The target here is the putative Se/S carrier protein-like domain-containing protein from a Syntrophomonadaceae bacterium, or possibly one domain of it. The starting design is an antibody Fv, a heavy and a light variable domain that grip the target mainly through their binding loops. Everything said here about structure or binding comes from a prediction model, not from a laboratory test.

Target sequence: MNSNLMNIRNYGIITFGSTSYALKAEKIMKRMEKTFMVIPTPREISASCGLAIKLETGLLDEYLQILAREKVSVEEVYRIEEEGRKKILHKVILDSN

Starting design: VH: DVQLQESGPSLVKPSQTLSLTCSVTGDSIDNGLWSWIRKFPGNRLEYMGYVFYIGIRFYNPSLKSRISITRDTSKNQYYLDLNSVTTEDTATYYCANGLLVYWGQGTLVTVSA VL: DIVLTQSPATLSVTPGNSVSLSCRASQSVSYFLHWYQQKSHESPRLLIKYANKLLSGIPSRFSGSGSGTDFTLSINSVETEDFGMYFCQQSNSYPPTFGGGTKLEIK

This is the structural model for those sequences.
């Protein structure tokens, strides 16, 4: 795990529709030795599951590619910018069709 | 071995919709992100957007009101629709996977009266 | 959008000599900077991802360095097949953006 993930102010969040998908994502990312954190879903995000993964923003597309290939359904993807105590949320993926 | 191939018209009139198809072989389009990129005269590249597994999308904000990227998993194809085109949309259009490792050969689309 | 500025616009080199190509970002992209080669009438070819990770099948004479805002692609002992366009691309911020390119040509 990259210890800097605790302190970064520009990061990605991937949410899941169930705890099962969140735990599968964790297992896959650990097996592949990828840098991430499992965190409680931030309170600013309304989500179906209380677990999310946090990662560097530049890794979002790679991690989404991995999750798709492993058949882990994601719910929503956010980019978060922190400024002091404020979080500015940018929804990276807007709508499912 | 993953291969992508663009197809569609080479000439489109202003105000019409530019519609292109990317045919993918060697991988399922359910297995990742699938992108469109264009290269203008003068070598400027622009990332246009992607479609993701389960239909999630990203569109470059510069194109958001005009662009649609869709897919058909039964044909293993994905599509670009760019509406209300002008001569400034003349470019070579590439399809590519989401990590931009595999690219199609590109198709030149000219927008002209 | 993050602007990537490549320099020089054109670089003339005799085969066998070494060159360095520059890419500068308008704000930090950390290590999320990638390098592509595009020869005439071909699609772009990814050479280096994440600043310094050489893709499988790319000759070892290619290397990348840098982080943050300043990045370099180096080619040791340029070969005739290396002539063409080189682009940098960032993936730290949406939308991904490309540099304007450097043309590598025979001197």
């Amino acid at each position: 795990m990259n210890s800097n993930l605790m302190n970064i102010r520009n990061y990605g969040i991937i949410t899941f529709g169930s705890t099962s998908y969140a735990l599968k994502a964790e297992k896959i990312m650990k097996r592949m030795e990828k840098t991430f954190m499992v965190i409680p879903t931030p309170r600013e995000i309304s989500a179906s599951c209380g677990l999310a993964i946090k990662l560097e923003t530049g890794l979002l597309d790679e991690y989404l590619q991995i999750l798709a290939r492993e058949k882990v359904s994601v719910e929503e993807v956010y980019r978060i910018e922190e400024e002091g105590r404020k979080k500015i949320l940018h929804k990276v993926i807007l709508d499912s069709n | 071995d993953v291969q992508l191939q663009e197809s569609g018209p080479s000439l489109v009139k202003p105000s019409q919709t530019l519609s292109l198809t990317c045919s993918v072989t060697g991988d399922s389009i359910d297995n990742g992100l699938w992108s469109w990129i264009r290269k203008f005269p003068g070598n400027r590249l622009e990332y246009m957007g992607y479609v993701f597994y389960i239909g999630i999308r990203f569109y470059n904000p510069s194109l958001k009101s005009r662009i649609s990227i869709t897919r058909d998993t039964s044909k293993n194809q994905y599509y670009l629709d760019l509406n209300s085109v002008t001569t400034e949309d003349t470019a070579t259009y590439y399809c590519a996977n989401g990590l931009l490792v595999y690219w199609g050969q590109g198709t030149l689309v000219t927008v002209s009266a | 959008d993050i602007v990537l500025t490549q320099s020089p616009a054109t670089l003339s080199v005799t085969p066998g000599n070494s060159v360095s190509l520059s890419c500068r970002a308008s704000q930090s992209v950390s290590y999320f900077l990638h390098w592509y080669q595009q020869k005439s009438h071909e699609s772009p070819r990814l050479l280096i991802k994440y600043a310094n990770k050489l893709l499988s099948g790319i000759p070892s004479r290619f290397s990348g360095s840098g982080s943050g805002t300043d990045f370099t692609l180096s080619i040791n002992s340029v070969e005739t097949e290396d002539f063409g366009m080189y682009f940098c691309q960032q993936s730290n911020s949406y939308p991904p953006t490309f540099g304007g390119g450097t043309k590598l040509e025979i001197k």

Numbering runs sequentially along each chain. The design sits over a helical stretch of the target, roughly Thr57 to Arg69, and nearby loops. In the first heavy loop, Asp27 forms a salt bridge with target Arg69, Asn31 hydrogen-bonds Gln65 and Lys71, and Leu33 rests against Asp61 and Leu64. Phe52 and Tyr53, in the second heavy loop, cover Ala68. On the light side, Tyr31 and Phe32 lie against Glu56, Tyr50 reaches Leu59 and Glu62, and Tyr94 hydrogen-bonds Asp61.

The first design carries heavy glycine 32 to leucine, heavy glycine 55 to asparagine, light tyrosine 50 to histidine and light asparagine 92 to aspartate. Both glycines and Asn92 make only slight contact with the target, while Tyr50 lies on Leu59 and hydrogen-bonds Glu62. Per the model, this set probably impairs recognition of the target, so the starting design remains the incumbent. Leu32 now covers Gln65 and Arg69, but the neighboring Asn31 loses its backbone hydrogen bond to Gln65. His50 merely grazes Leu59 and Glu62, perhaps because its ring is smaller than tyrosine's.

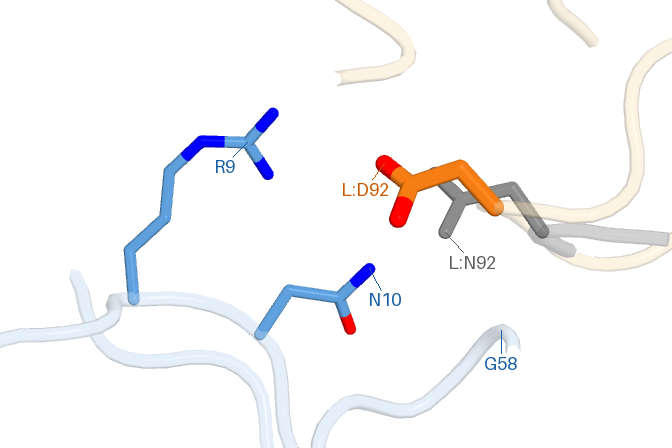
Light asparagine 92 to aspartate, with the old side chain in gray, the new one in orange and target residues Arg9, Asn10 and Gly58 in blue. Dashes in these pictures mark polar contacts in a single prediction; a bond that most other predictions lack is treated as absent in the text.

Next come heavy isoleucine 54 to asparagine, in the second heavy loop, and light serine 91 to threonine, in the third light loop. Ile54 skims Ser73 and Val74; Ser91 skims Gly58. If the binder takes on both mutations, its engagement with the target will likely be enhanced, and this design becomes the incumbent. The Asn54 side chain hydrogen-bonds the backbone of Val74, and neighboring Tyr53 now does the same with Val72 and Val74. A polar side chain probably suits this exposed backbone better than a greasy one. Thr91 changes little.

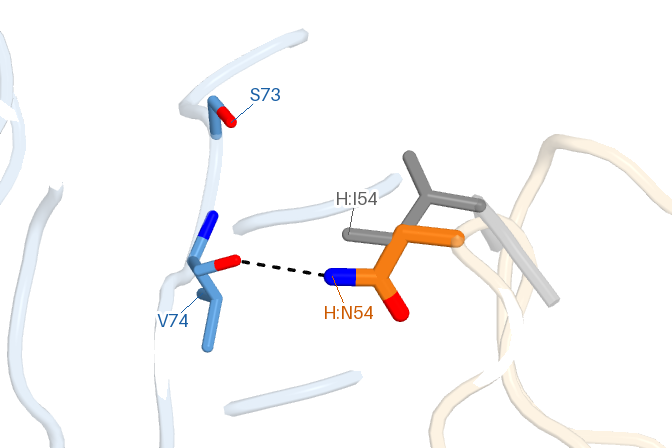
Heavy isoleucine 54 to asparagine, beside target residues Ser73 and Val74.

The following design combines four heavy mutations: leucine 33 to phenylalanine, phenylalanine 52 to tyrosine, asparagine 54 to lysine and phenylalanine 58 to tyrosine. Leu33 rests on Asp61 and Leu64, Phe52 on Leu64, Ala68 and Val74; Asn54 holds the Val74 backbone, and Phe58 grazes Val92. Together they render the binder neither more nor less potent at binding the target, by prediction, and the incumbent stays. Phe33 keeps its predecessor's contacts, and Tyr52 gains a hydrogen bond to the Leu64 backbone. Lys54 loses the bond to Val74, however, and Tyr53 drops both of its own. These gains and losses may simply cancel.

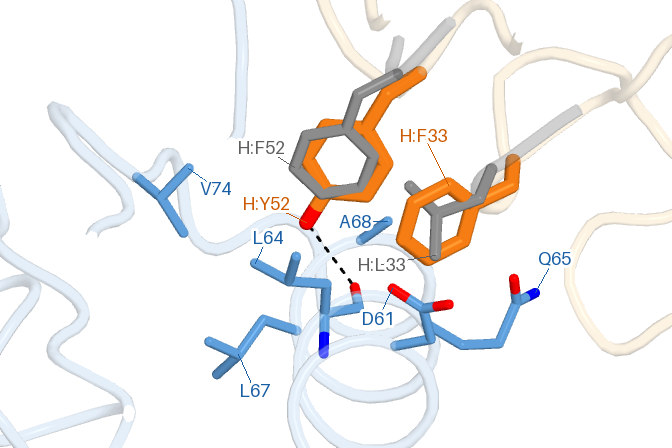
Heavy phenylalanine 52 to tyrosine and leucine 33 to phenylalanine, near target residues Asp61, Leu64, Gln65, Leu67, Ala68 and Val74.

Now heavy phenylalanine 58 to tyrosine returns, joined by light serine 30 to arginine, light tyrosine 31 to arginine and light asparagine 92 to aspartate. Ser30 only brushes Glu56, Tyr31 touches Met1 and hydrogen-bonds Glu56, and the backbone of Asn92 bonds Asn10. Should the binder carry all four, its affinity for the target is predicted to rise, and they join the incumbent. Both arginines form salt bridges with Glu56, a sensible match of opposite charges, and Arg30 also reaches the Asn10 backbone. Asp92 keeps its bond to Asn10 and adds one to the Gly58 backbone, while Tyr58 settles on Val92. Which mutation matters most is not separated.

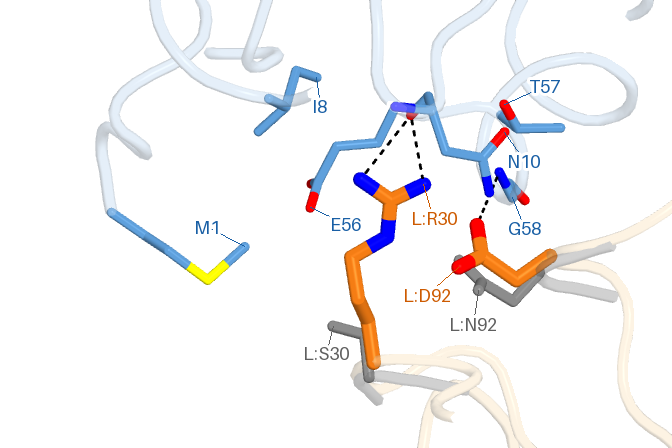
Light serine 30 to arginine and asparagine 92 to aspartate, around target residues Met1, Ile8, Asn10, Glu56, Thr57 and Gly58.

Another design pairs heavy tyrosine 50 to arginine with light arginine 31 to tryptophan. Tyr50 makes light contact with Asp61, Leu64 and Val92; Arg31 is one of the two partners of Glu56. Due to this pair, the modelled interaction is undermined, and the incumbent holds. Arg50 does gain a salt bridge with Asp61. Trp31 lies against Glu56 but cannot pair with its charge, which may cost more than the new bridge returns. Arg30 and Asp92 also lose hydrogen bonds to the target's backbone.

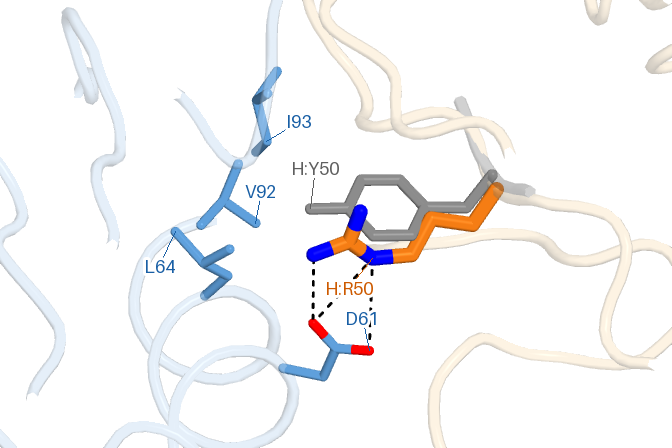
Heavy tyrosine 50 to arginine, near target residues Asp61, Leu64, Val92 and Ile93.

Heavy phenylalanine 52 to asparagine and light arginine 30 to isoleucine come next. Phe52 covers Leu64, Ala68 and Val74, while Arg30 pairs with Glu56 and bonds the Asn10 backbone. Probably, these mutations leave the binder binding the target far less tightly, so neither is kept. Asn52 only skims Ala68, and Ile30 only skims Glu56. The likely reason is that asparagine is too small and polar for the greasy patch, and isoleucine has no charge to offer Glu56.

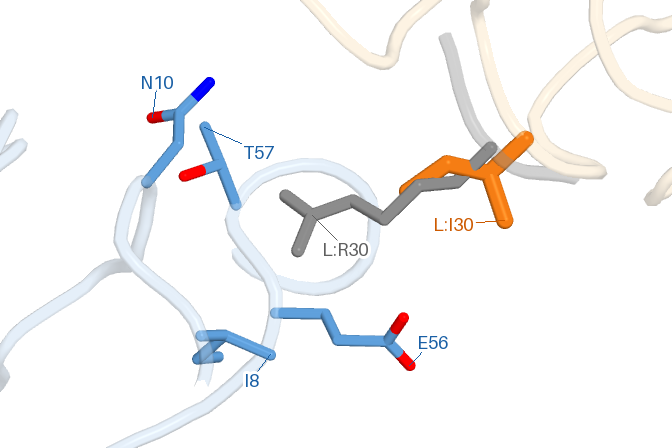
Light arginine 30 to isoleucine, facing target residues Ile8, Asn10, Glu56 and Thr57.

One design mutates heavy tyrosine 53 to phenylalanine and light aspartate 92 to tyrosine. Tyr53 sits on Ala68 and hydrogen-bonds the backbones of Val72 and Val74; Asp92 bonds Asn10 and the Gly58 backbone. Per the model, the pair probably impairs recognition of the target, and the incumbent is unchanged. Phe53 still covers Ala68, but without a hydroxyl it cannot make those hydrogen bonds. Tyr92 loses both of aspartate's bonds as well, so the blame is shared.

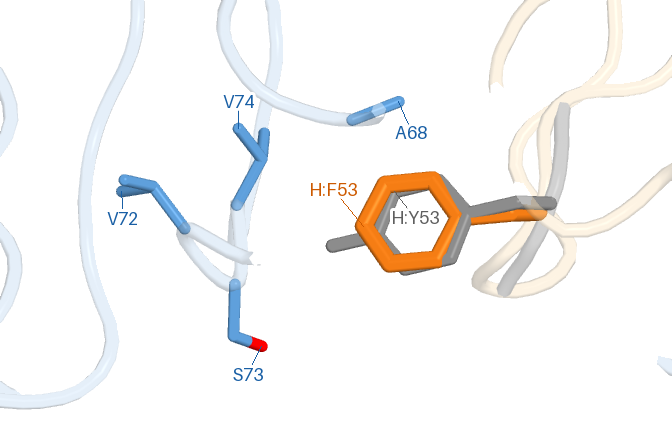
Heavy tyrosine 53 to phenylalanine, by target residues Ala68, Val72, Ser73 and Val74.

A further set holds heavy tyrosine 50 to aspartate, heavy tyrosine 53 to asparagine, heavy isoleucine 56 to phenylalanine and light arginine 31 to methionine. Tyr50 and Tyr53 have the contacts already described, Ile56 rests on Ile93, and Arg31 pairs with Glu56. If the binder takes on this set, its engagement with the target will likely be badly impaired; the incumbent stays. Asp50 lies close to target Asp61, where like charges probably repel. Asn53 loses the backbone bonds and Met31 finds no stable contact, while Phe56 keeps its place on Ile93.

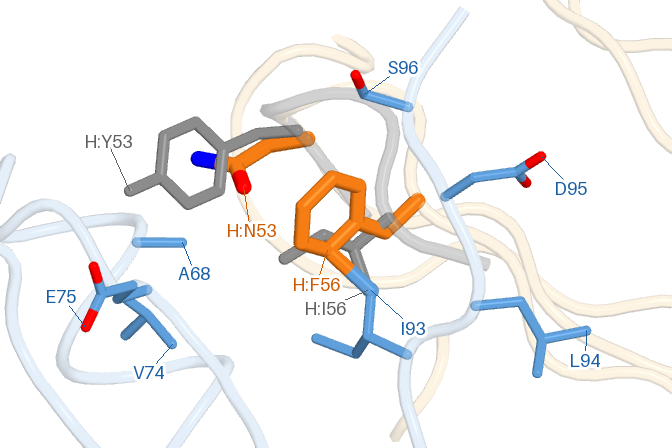
Heavy isoleucine 56 to phenylalanine and tyrosine 53 to asparagine, near target residues Ala68, Val74, Glu75, Ile93, Leu94, Asp95 and Ser96.

The next four are heavy tyrosine 53 to proline, light arginine 30 to asparagine, light phenylalanine 32 to histidine and light tyrosine 94 to arginine. Phe32 covers Glu56, Gly58 and Leu59; Tyr94 touches Thr57, Leu60 and Val92 and hydrogen-bonds Asp61. This combination renders the binder much less potent at binding the target, by prediction, and is set aside. Arg94 gains a salt bridge with Asp61, and His32 a hydrogen bond to Glu56. Yet Pro53 and Asn30 lose their polar contacts, and even the unchanged Arg31 lets go of Glu56. The new polar contacts probably do not repay those losses.

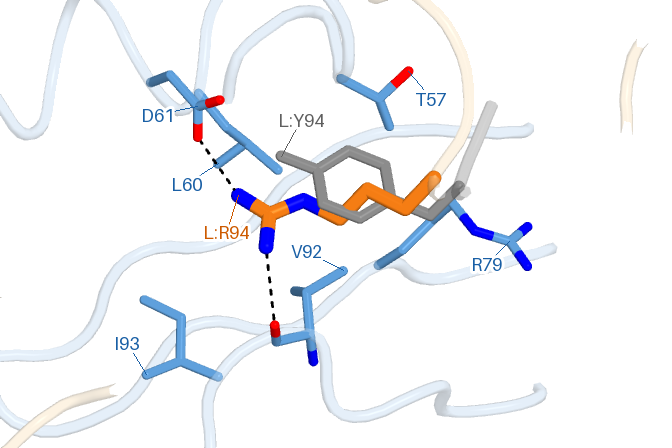
Light tyrosine 94 to arginine, among target residues Thr57, Leu60, Asp61, Arg79, Val92 and Ile93.

Heavy tyrosine 58 to glutamine is then tried with light arginine 31 to methionine. Tyr58 rests on Val92, and Arg31 pairs with Glu56. Should the binder carry both, its affinity for the target is predicted to fall sharply, leaving the incumbent in place. Gln58 stays on Val92 and even gains a hydrogen bond to Arg79. Met31 has no steady contact, so the lost charge pairing is the likelier culprit, though the two were not tested apart.

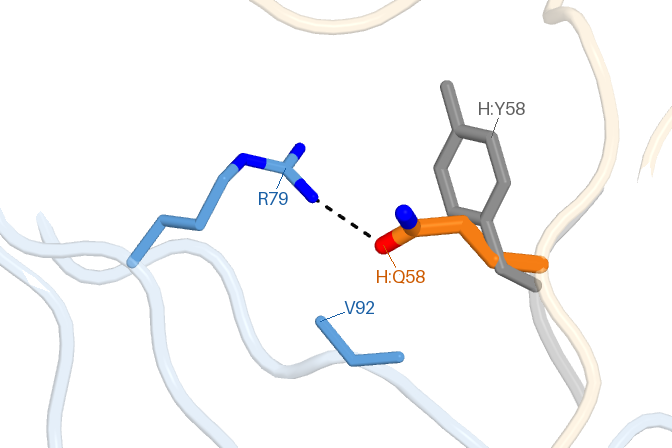
Heavy tyrosine 58 to glutamine, with target residues Arg79 and Val92.

Another group spans both chains: heavy leucine 33 to methionine, heavy leucine 99 to tyrosine, light phenylalanine 32 to asparagine and light tyrosine 94 to phenylalanine. Leu33, Phe32 and Tyr94 have the roles given above, and Leu99, in the third heavy loop, rests on Asp61 and Glu62. Due to these mutations, the predicted interaction is severely undermined, and the incumbent survives. The model settles on no reliable arrangement for this complex, so there are no contacts from which to draw a reason.

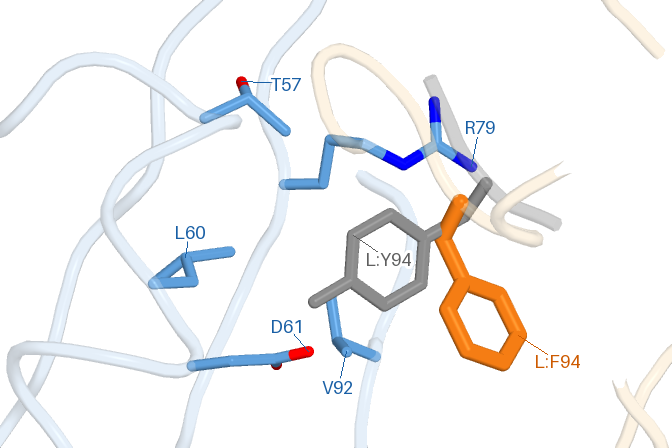
Light tyrosine 94 to phenylalanine, laid onto the earlier design's pose, with target residues Thr57, Leu60, Asp61, Arg79 and Val92.

Heavy leucine 99 to phenylalanine pairs with light tyrosine 50 to phenylalanine. Leu99 touches Asp61 and Glu62; Tyr50 lies on Leu59 and hydrogen-bonds Glu62. Probably, the pair leaves the binder binding the target far less tightly, and the incumbent stands. Phe99 shifts to Glu62 and Gln65, and Leu33 comes away from Leu64. Phe50 keeps Leu59 but has no hydroxyl for Glu62. The larger ring at 99 may disturb its surroundings.

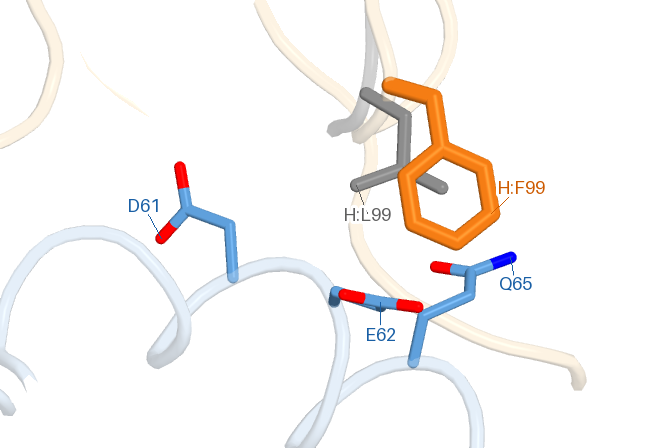
Heavy leucine 99 to phenylalanine, near target residues Asp61, Glu62 and Gln65.

Four aromatic mutations follow: heavy tyrosine 53 to phenylalanine, light arginine 30 to tyrosine, light phenylalanine 32 to tyrosine and light tyrosine 94 to tryptophan. The residues replaced are the backbone-bonding Tyr53, the Glu56 partner Arg30, and the well-buried Phe32 and Tyr94. Per the model, this set probably does severe harm to recognition of the target, and none of it is kept. Tyr32 holds its old contacts and adds a hydrogen bond to Glu56. Tyr30 touches nothing steadily, Arg31 loses its salt bridge, and Trp94 moves to Arg79. Losing positive charge near Glu56 is a likely part of the cause.

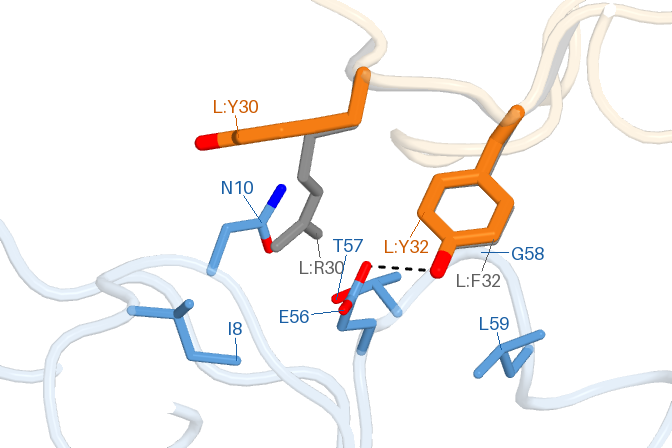
Light phenylalanine 32 to tyrosine and arginine 30 to tyrosine, around target residues Ile8, Asn10, Glu56, Thr57, Gly58 and Leu59.

The next design brings heavy asparagine 31 to tryptophan, heavy tyrosine 53 to histidine, heavy asparagine 54 to isoleucine and light threonine 91 to tyrosine. Asn31 bonds Gln65 and Lys71, Tyr53 and Asn54 bond the target's backbone, and Thr91 merely skims Thr57 and Gly58. If the binder takes on all four, its engagement with the target will likely be badly impaired, and the incumbent remains. Trp31 spreads over Ala68 and Lys71, and Tyr91 gains a hydrogen bond to Asp61. The heavy chain's hydrogen bonds at 31, 53 and 54 all vanish, which probably outweighs both gains.

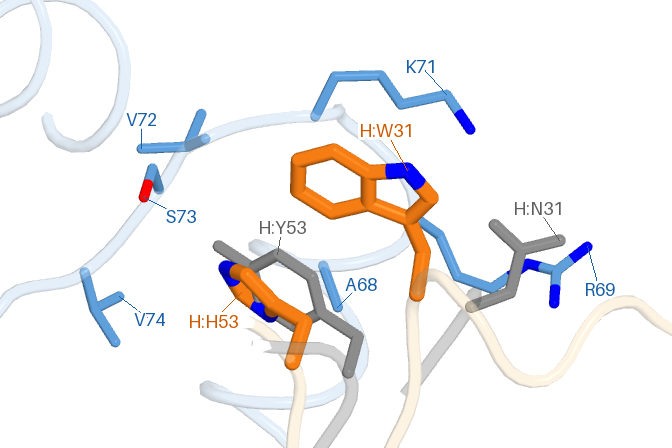
Heavy asparagine 31 to tryptophan and tyrosine 53 to histidine, near target residues Ala68, Arg69, Lys71, Val72, Ser73 and Val74.

Heavy aspartate 27 to serine and light arginine 31 to serine form another pair. Asp27 is bridged to Arg69, and Arg31 to Glu56. These mutations render the binder far less potent at binding the target, by prediction, so the incumbent keeps both charges. Neither serine makes a steady contact. Small and neutral, serine can replace neither salt bridge, which probably explains the drop.

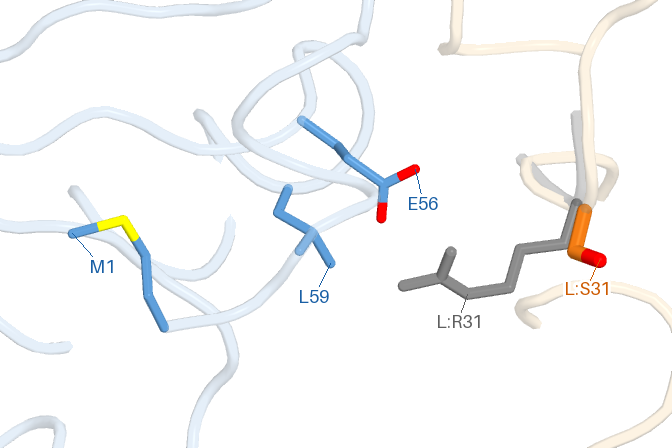
Light arginine 31 to serine, by target residues Met1, Glu56 and Leu59.

Four heavy mutations arrive together: aspartate 27 to histidine, aspartate 30 to threonine, asparagine 31 to glycine and leucine 99 to isoleucine. Asp27 and Asn31 anchor the first loop, Asp30 only grazes Ala68, and Leu99 covers Asp61 and Glu62. Should the binder carry them, its affinity for the target is predicted to fall, and the incumbent is retained. His27 touches nothing steadily, Gly31 has no side chain with which to hold Lys71, and Ile99 keeps only Asp61. Lost polar anchors are the likely reason, but the contacts do not explain why the drop is milder than in the previous pair.

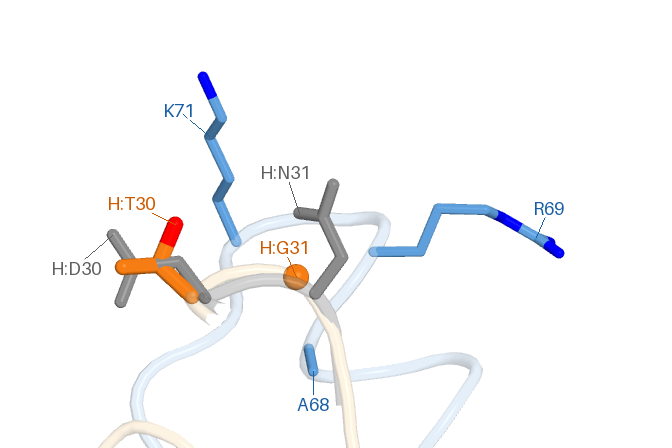
Heavy asparagine 31 to glycine and aspartate 30 to threonine, near target residues Ala68, Arg69 and Lys71.

That leaves the incumbent as the overall best, predicted to bind better than the starting design. It carries heavy Asn54 and Tyr58 and light Arg30, Arg31, Thr91 and Asp92.

Best design: VH: DVQLQESGPSLVKPSQTLSLTCSVTGDSIDNGLWSWIRKFPGNRLEYMGYVFYNGIRYYNPSLKSRISITRDTSKNQYYLDLNSVTTEDTATYYCANGLLVYWGQGTLVTVSA VL: DIVLTQSPATLSVTPGNSVSLSCRASQSVRRFLHWYQQKSHESPRLLIKYANKLLSGIPSRFSGSGSGTDFTLSINSVETEDFGMYFCQQTDSYPPTFGGGTKLEIK

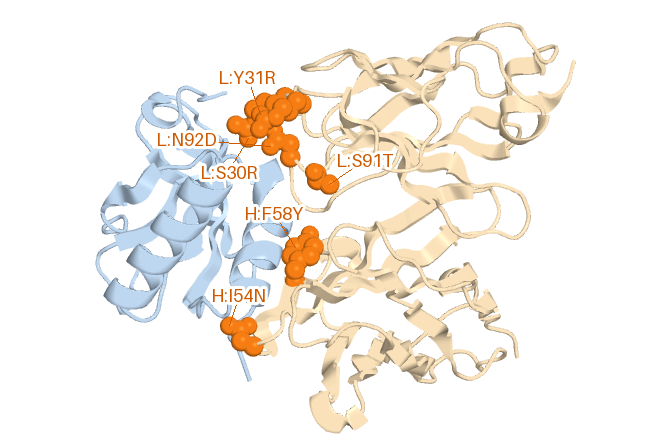
The whole complex, target in pale blue and binder in pale orange, with the side chains that differ from the start shown as orange spheres.

What does this target want from a binder? Around Glu56, the predictions favor positive charge: arginines at light 30 and 31 arrived in an improved design, and every design replacing either one fell. Across the helix, they favor a hydroxyl-bearing aromatic at heavy 53, to cover Ala68 and bond the backbones of Val72 and Val74, with asparagine beside it at 54. Lysine at 54 was tolerated, in company. At heavy 52 an aromatic ring suits the greasy patch; phenylalanine and tyrosine both held up, whereas asparagine came with a large loss.

Heavy Asp27 and Asn31 look worth keeping for Arg69, Gln65 and Lys71, as do heavy Leu99 and light Phe32, Tyr50 and Tyr94, since every design changing them was predicted to do worse. Light Asp92 is less certain: it appeared in one losing set and one winning set. The predictions advise against negative charge at heavy 50, near Asp61, and against trading established contacts for a single new salt bridge or hydrogen bond. Most mutations were tested in company, so these are leanings about positions, not verdicts on single residues.